Substitutions in an antibody Fv directed at a DUF4158 protein

The target was a DUF4158 domain-containing protein from Bacillaceae, possibly represented by just one of its domains. The site combined a largely helical stretch, bearing a tyrosine and several arginines, with a loop near the N-terminus.

Target sequence: MPDELKLIQTKRGDTKLGFAVLFKFFQCEARFPYHKNEIPKSLIHYLAKQLFGNSDVFEQYNWTGRTISYHRTEIRNYFGFREVVNKL

Starting Fv: VH: QVQLVQSGAEMKKPGSSVKVSCKASGGTSSIYTIDWVRQAPGQGLEWMGGIILLDGDTKYAEKFQGRLTITADRATNTAYMELSSLRFEDTAIYYCARAEYSGDRPYGLQYWGQGTLVTVSS VL: DIVMTQSPLSLPVTPGEPASISCRSNQSLLDSNGDNLLNWYLQRPGQSPQVLIYFASKRFPGVPDRFSGSGSGTDFTLKISRVEAEDVGVYYCMQIFDLPLTFGPGTKVDIK

The predicted pose of the binder on its target:
């Protein structure tokens, strides 16, 4: 609980909500969403309220950029999950 | 002081494959990527793909999907690219580059290897 | 894919004079946190690229202060206040906003 809040608080501005949504989805489902439409709007609204923000900023989270890839890696590492790394 | 050291130059025939290594050392970030960027003679820079070493997350430019495989060995901090079905136009210098992560944003390609010349000729 | 353009493509310079290179993207590189996700690189003859500027305006450690970056959104500029002989090479902008990462075509800076 305090450790997860610390990790979410390392994110700045409008990407914080995107990260928090991915974090909570992964915590519950043990995977990331395949599509952003898979994420319940109630989860987005709940987390936006907890972060004192507007849920509309979630639409600005870039699902095709490098940032979301790093966010997924951070979340996997926090929960001790890893993708299989191809060996030589 | 981040260093990236690549394997040596390769001479290849059309239709074959090439595998280039990139050993990373130094740096303070636990999360970083090794990206691959190529440069054909007299041409600009072309991003091919990259891998986050910590968990093996890979991304490819669509142009290389199906021919390019990027892998990593975390024990040795080494990334690899393998490009198959080589063509004459694949003749280029292949660079690896390291992108560090700030905890909320990637900095982009900050440190570059020395480059590996791959020549495809019959 | 985000398309990056540069002008001029060739820039002959006289040592001691200023130089300016323009970079444009076909969409905004300004992220939701107010950072412009654009880097500048120099590739000297026979060498690997090296980063000069990150996030449009921030000098990478060890880069001389004669190099400065500016701009926001879709329009960016790299300036060299007083060109030195070692500044010869090709200058590239690169966006880090979206995958695939894309470079400008390069601006070749040569001594007149």
């Amino acid at each position: 609980m305090p450790d997860e809040l610390k990790l979410i608080q390392t994110k700045r501005g409008d990407t914080k909500l995107g990260f928090a949504v991915l974090f909570k989805f992964f915590q519950c489902e043990a995977r990331f969403p395949y599509h952003k439409n898979e994420i319940p709007k109630s989860l987005i609204h709940y987390l936006a309220k907890q972060l004192f923000g507007n849920s509309d900023v979630f639409e600005q989270y870039n699902w095709t950029g490098r940032t979301i890839s790093y966010h997924r890696t951070e979340i996997r590492n926090y929960f001790g999950f890893r993708e299989v790394v191809n060996k030589l | 002081q981040v260093q990236l050291v690549q394997s040596g130059a390769e001479m290849k025939k059309p239709g074959s494959s090439v595998k280039v290594s990139c050993k990373a050392s130094g740096g303070t970030s636990s999360i970083y990527t090794i990206d691959w960027v190529r440069q054909a003679p007299g041409q600009g820079l072309e991003w091919m793909g990259g891998i986050i070493l910590l968990d093996g997350d890979t991304k490819y430019a669509e142009k290389f999907q199906g021919r390019l495989t990027i892998t990593a060995d975390r024990a040795t901090n080494t990334a690899y690219m393998e490009l198959s079905s080589l063509r004459f136009e694949d003749t280029a210098i292949y660079y690896c580059a390291r992108a560090e992560y700030s905890g909320d944003r990637p900095y982009g390609l900050q440190y570059w290897g020395q480059g590996t010349l791959v020549t495809v000729s019959s | 894919d985000i398309v990056m353009t540069q002008s001029p493509l060739s820039l002959p310079v006289t040592p001691g004079e200023p130089a300016s290179i323009s970079c444009r993207s076909n969409q905004s590189l300004l992220d939701s946190n107010g950072d412009n996700l654009l880097n500048w690189y120099l590739q000297r003859p026979g060498q690997s690229p090296q980063v000069l500027i990150y996030f449009a305006s921030k000098r990478f450690p060890g880069v001389p202060d004669r190099f400065s970056g500016s701009g926001s959104g879709t329009d960016f500029t790299l300036k060299i206040s007083r060109v030195e002989a070692e500044d010869v090479g090709v200058y590239y902008c690169m966006q880090i906003f979206d995958l695939p990462l894309t470079f400008g075509p390069g601006t070749k800076v040569d001594i007149k």

All structures and binding effects described here were predicted by computation, and none was measured. Antibody residues are marked HC (heavy chain) or LC (light chain), unmarked residues belong to the target, and numbering is sequential along each chain. Each mutant was built from and compared with the best design so far, termed the template.

HC Y32L + HC I52G + LC S32R was predicted to be severely damaging. In the template, HC I52 lay against S69, Y70 and T73, HC Y32 grazed Y70, and LC S32 rested on D14 and Q60. The mutant could not be placed reliably on the target, so its contacts were unknown. Removing the isoleucine side chain was a plausible cause, although no substitution was isolated.

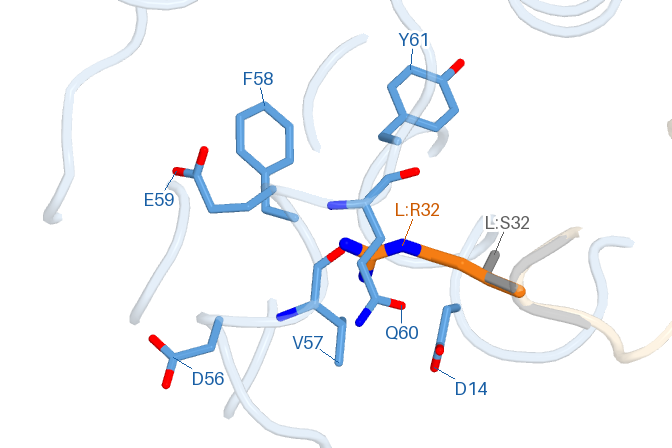
LC S32R, overlaid on the template's pose near target D14 and Q60, with the old side chain gray, the new one orange and target residues blue. Dashes in these pictures mark polar contacts in a single prediction; the discussion ignores those that don't recur across predictions.

HC D55S, in CDR-H2, underperformed in silico. Serine preserved the aspartate's hydrogen bond and packing with T73 but could not form its salt bridge with R76. This suggested that the negative charge was useful, though contacts also shifted elsewhere.

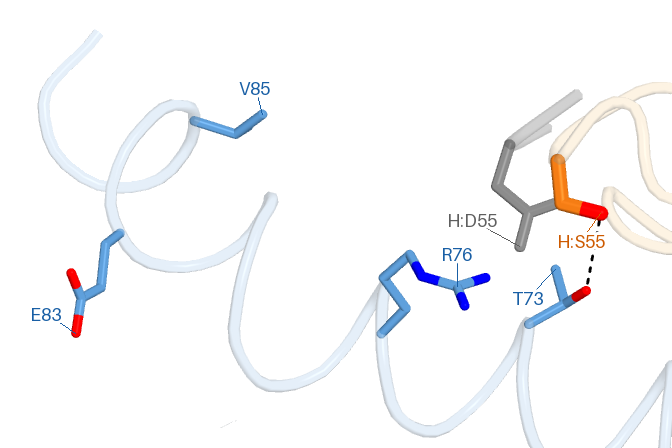
HC D55S beside target T73 and R76.

For HC K59L + HC Y101S + LC L101I, the predicted effect was negative. The leucine removed a positive charge from beside R72, and the isoleucine made only marginal contact with R66. In CDR-H3, serine still touched Y70 but gave up the tyrosine's packing and hydrogen bond with E74. That loss may have outweighed any relief of repulsion.

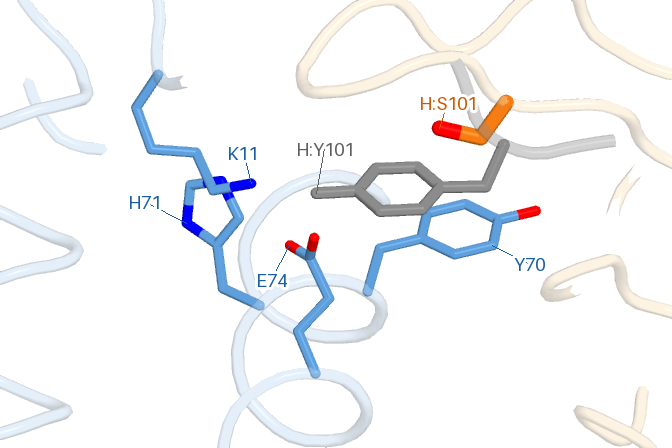
HC Y101S with target Y70, H71 and E74.

HC D104P was expected to hurt binding. The CDR-H3 aspartate had lain against K11 and R12, pairing with the charge of the latter, whereas proline only brushed these and nearby residues. The backbone hydrogen bond from HC G103 to K11 also disappeared. Proline restricts the backbone and may have distorted the loop.

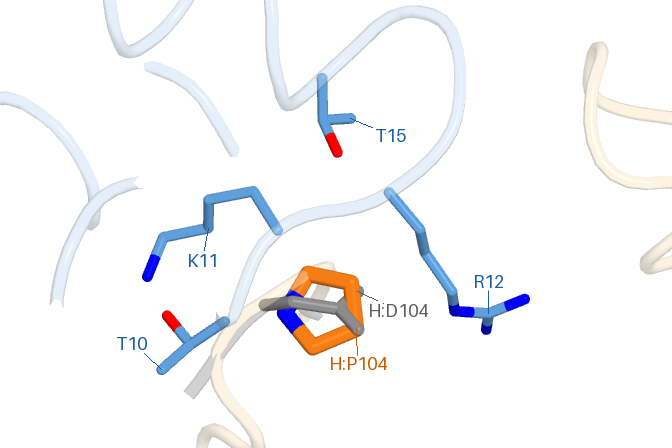
HC D104P near target T10, K11, R12 and T15.

HC D55G + HC D104V + LC F97I was inferior by the score. Glycine surrendered the hydrogen bond to T73 and the salt bridge to R76. Valine touched R12 without pairing with its charge, and the backbone at LC position 97 no longer bonded to N62. The result was consistent with the earlier cost of replacing HC D55, without proving it responsible.

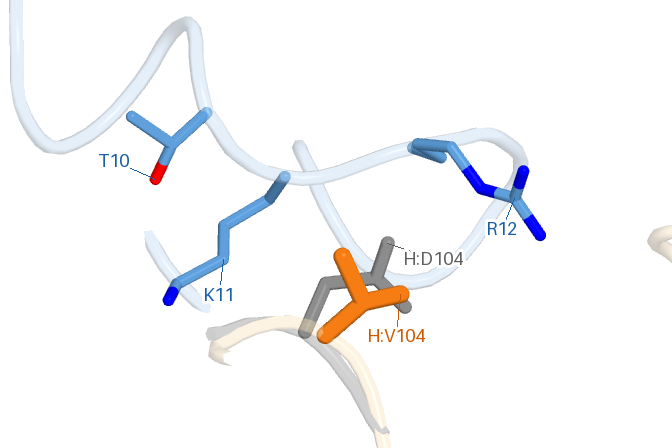
HC D104V alongside target T10, K11 and R12.

HC D104Y was predicted to be tolerated, leaving the template unchanged. Tyrosine retained contact with K11 and R12, exchanged the R12 salt bridge for a hydrogen bond, and bonded to H71 through its backbone. LC D35 also lost its salt bridge to R12. A charge at HC position 104 thus seemed dispensable, supporting a conformational explanation for the proline result.

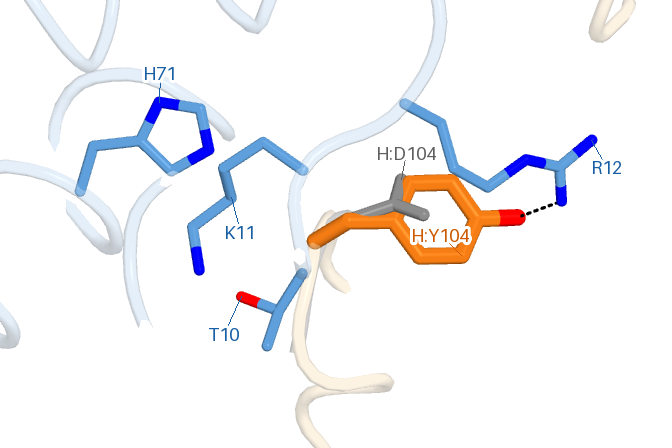
HC D104Y among target K11, R12 and H71.

LC F97I alone was neutral in silico and was not retained. Both residues hydrogen-bonded to N62 through the CDR-L3 backbone, which probably explains why the side chain mattered little.

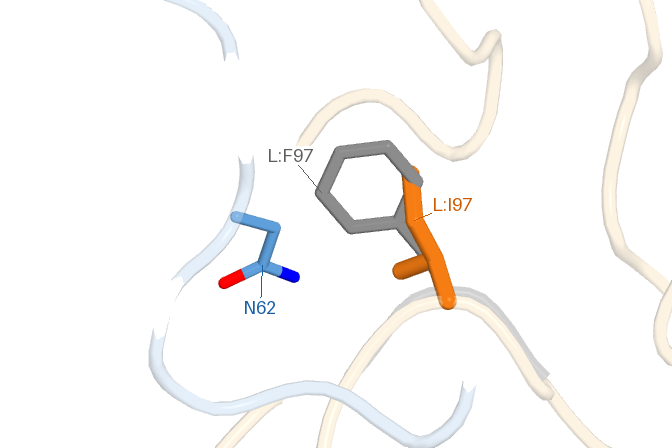
LC F97I next to target N62.

LC D98S was expected neither to help nor to hurt, and the template stood. Aspartate had rested on T64 and hydrogen-bonded to it and to the G65 backbone. Serine kept only the bond to T64, so a small polar group appeared sufficient.

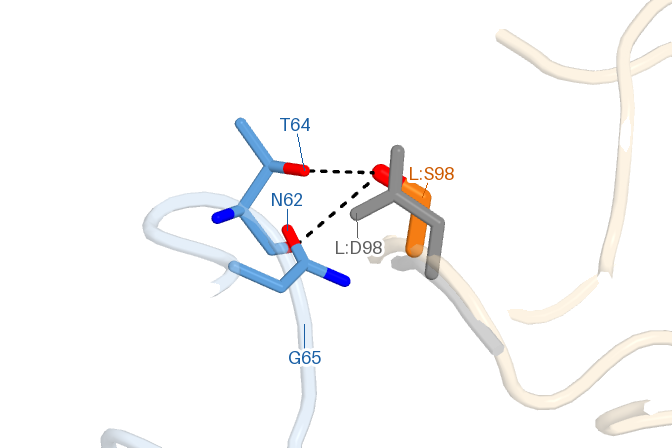
LC D98S with target N62, T64 and G65.

The predicted effect of HC G56S was negligible, and it was not adopted. Neither glycine nor serine at this CDR-H2 position made a persistent contact with the target.

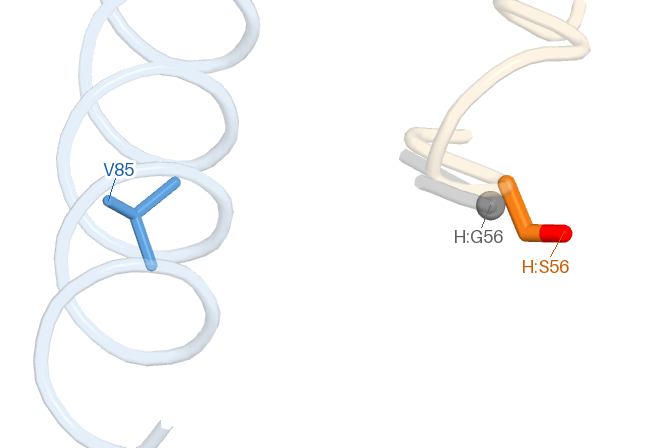
HC G56S shown with target V85.

HC T33V outperformed the template in silico and was carried forward. The CDR-H1 threonine had both touched and hydrogen-bonded to R66 and Y70, while valine kept only the packing. Valine has nearly the same shape, with a methyl in place of the hydroxyl, and may have better suited the tyrosine ring and the arginine's aliphatic stem. Elsewhere, HC D104 gained a hydrogen bond to H71 and HC G103 lost its bond to K11.

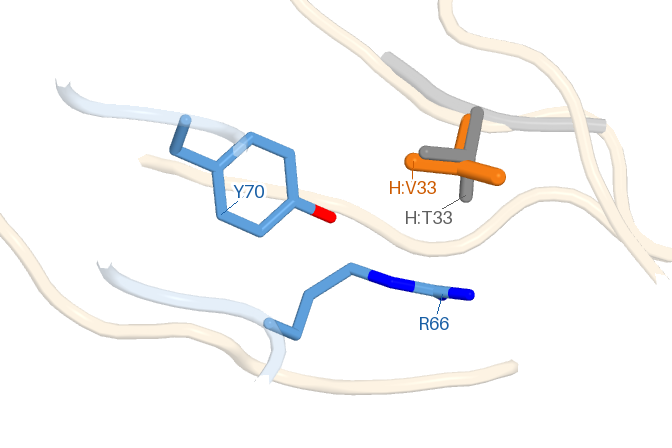
HC T33V beside target R66 and Y70.

For HC Y101R + HC R105L + LC L101R, the predicted effect was strongly negative. HC R101 touched Y70 but lacked the tyrosine's contacts with E74. HC L105 stayed against R12 and removed a like-charge pairing there, but LC R101 created another with R66, which leucine had only skimmed. Repulsion at R66 and the loss at E74 were both credible causes.

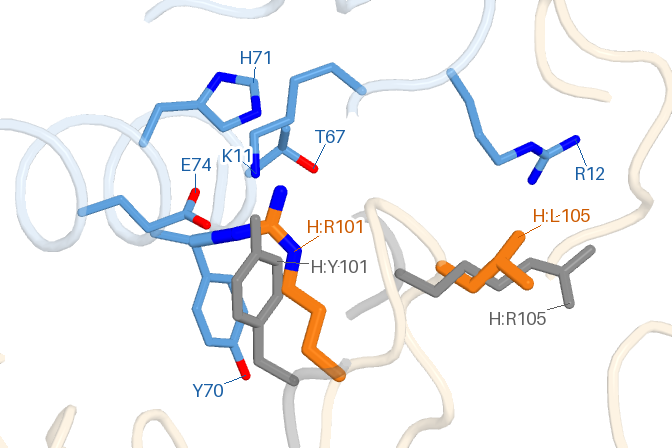
HC Y101R + HC R105L near target R12, Y70 and E74.

HC D57E + HC A99G + HC P106T was predicted to be advantageous and became the template. Where aspartate had scarcely reached the helix, the longer glutamate hydrogen-bonded to S69 and formed salt bridges with R72 and R76. Glycine replaced the alanine's faint contacts with a backbone hydrogen bond to Y70. Threonine kept the proline's contact with Y70, adding packing against R66 and a hydrogen bond to T67. Any of these could have contributed.

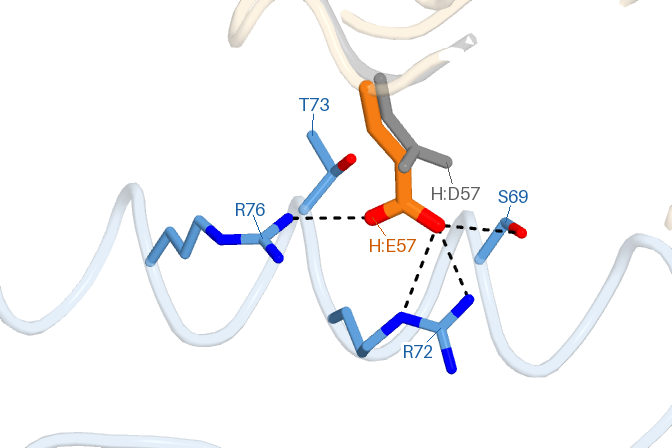
HC D57E with target S69, R72, T73 and R76.

The reversion HC E57D was about equal by the score, so glutamate stayed. Aspartate lost the hydrogen bond to S69 and the salt bridges to R72 and R76, and the contacts did not explain why this cost nothing apparent. By inference, the preceding gain owed more to HC A99G, HC P106T or both.

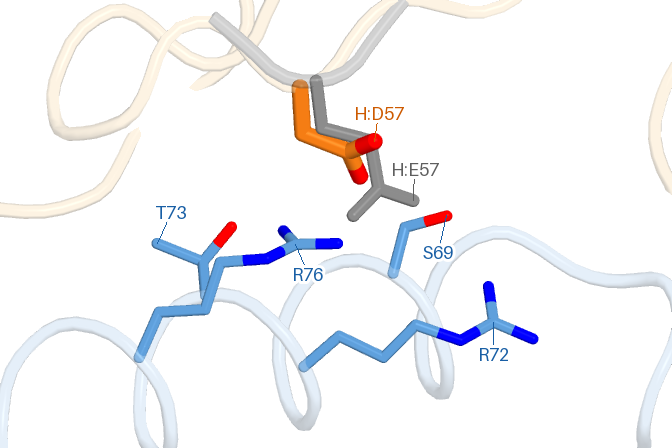
HC E57D facing target S69, R72, T73 and R76.

HC V33F + HC E57D + HC Y101F underperformed in silico. HC F33 extended the valine's contacts to S69, HC D57 kept only the R76 salt bridge, and HC F101 lay against Y70 and E74 without the tyrosine's hydrogen bond. Since the reversion alone had been neutral, the bulk of HC F33 or the missing hydroxyl was the likelier cause.

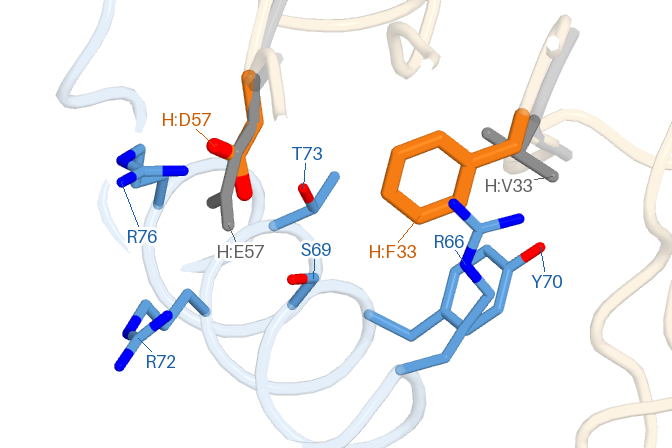
HC V33F + HC E57D near target R66, S69, Y70 and R76.

HC Y32K + HC E57T + HC G99N was expected to hurt binding greatly. Lysine lost the tyrosine's slight contact with Y70, and threonine offered just a hydrogen bond to R76 in place of the glutamate's network. Asparagine lacked the glycine's backbone bond to Y70. HC V33, HC I52 and HC T106 also lost contacts, as might follow if a larger residue at HC position 99 crowded the interface, though this was not tested separately.

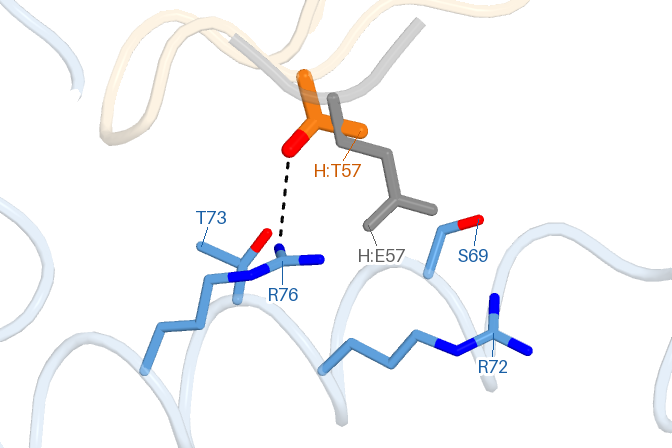
HC E57T alongside target S69, R72 and R76.

HC E100V + HC D104T + LC D98S was predicted to be tolerated but was not carried forward. Valine, like glutamate, merely grazed Y70. Threonine stayed against R12 while losing contact with K11 and hydrogen bonds to R12, T15 and H71, and serine retained only the bond to T64. New hydrogen bonds from HC Y101 and HC G103 to K11 may have compensated. The bond from HC G99 to Y70 also vanished, suggesting that it was not essential.

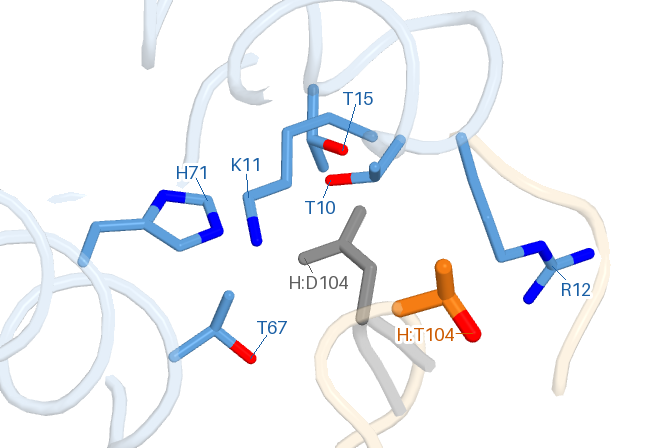
HC D104T among target K11, R12, T15 and H71.

HC L54K performed on a par with the template in silico and was not kept. Lysine lay against T73 and N77 as leucine had, its methylene chain presumably supplying a similar surface.

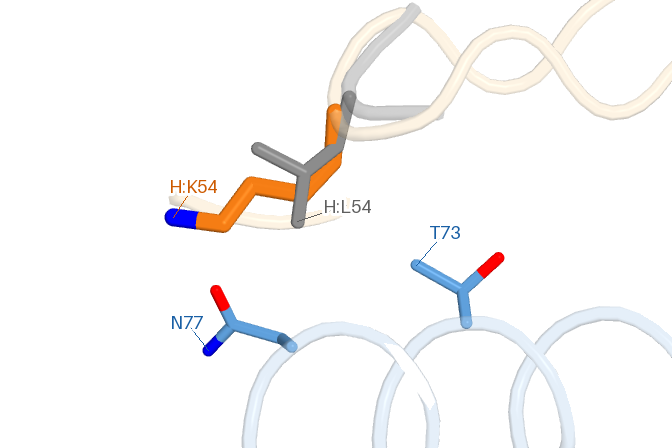
HC L54K next to target T73 and N77.

The best design overall carried HC T33V + HC D57E + HC A99G + HC P106T, with the light chain unaltered. It was far superior to the starting Fv by the score, and its interface was predicted with confidence.

Final Fv: VH: QVQLVQSGAEMKKPGSSVKVSCKASGGTSSIYVIDWVRQAPGQGLEWMGGIILLDGETKYAEKFQGRLTITADRATNTAYMELSSLRFEDTAIYYCARGEYSGDRTYGLQYWGQGTLVTVSS VL: DIVMTQSPLSLPVTPGEPASISCRSNQSLLDSNGDNLLNWYLQRPGQSPQVLIYFASKRFPGVPDRFSGSGSGTDFTLKISRVEAEDVGVYYCMQIFDLPLTFGPGTKVDIK

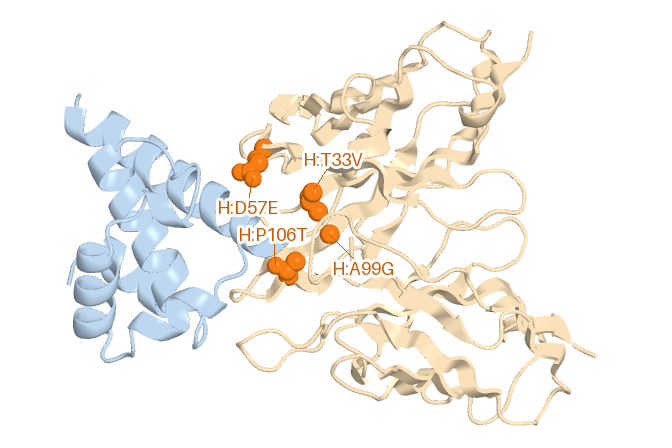
The final complex, with the target pale blue, the antibody pale orange and side chains differing from the start as orange spheres.

Taken together, the predictions favored a close fit around target R66 and Y70. This came from a compact nonpolar valine at HC position 33, together with HC G99 and HC T106, whose contributions were not separated. HC I31 and HC I52 added hydrophobic packing and HC D35 paired with R66, though none was varied alone. Further along the helix, the predictions favored an acid at HC position 55, facing R76, and probably a tyrosine at HC position 101, bonded to E74. They allowed more latitude at HC positions 54, 56, 57 and 104 and at LC positions 97 and 98. They disfavored proline at HC position 104 and serine at HC position 55. On the weaker evidence of combined substitutions, they also argued against bulky residues at HC positions 33 and 99, removal of the HC I52 side chain, and a positive charge beside R66.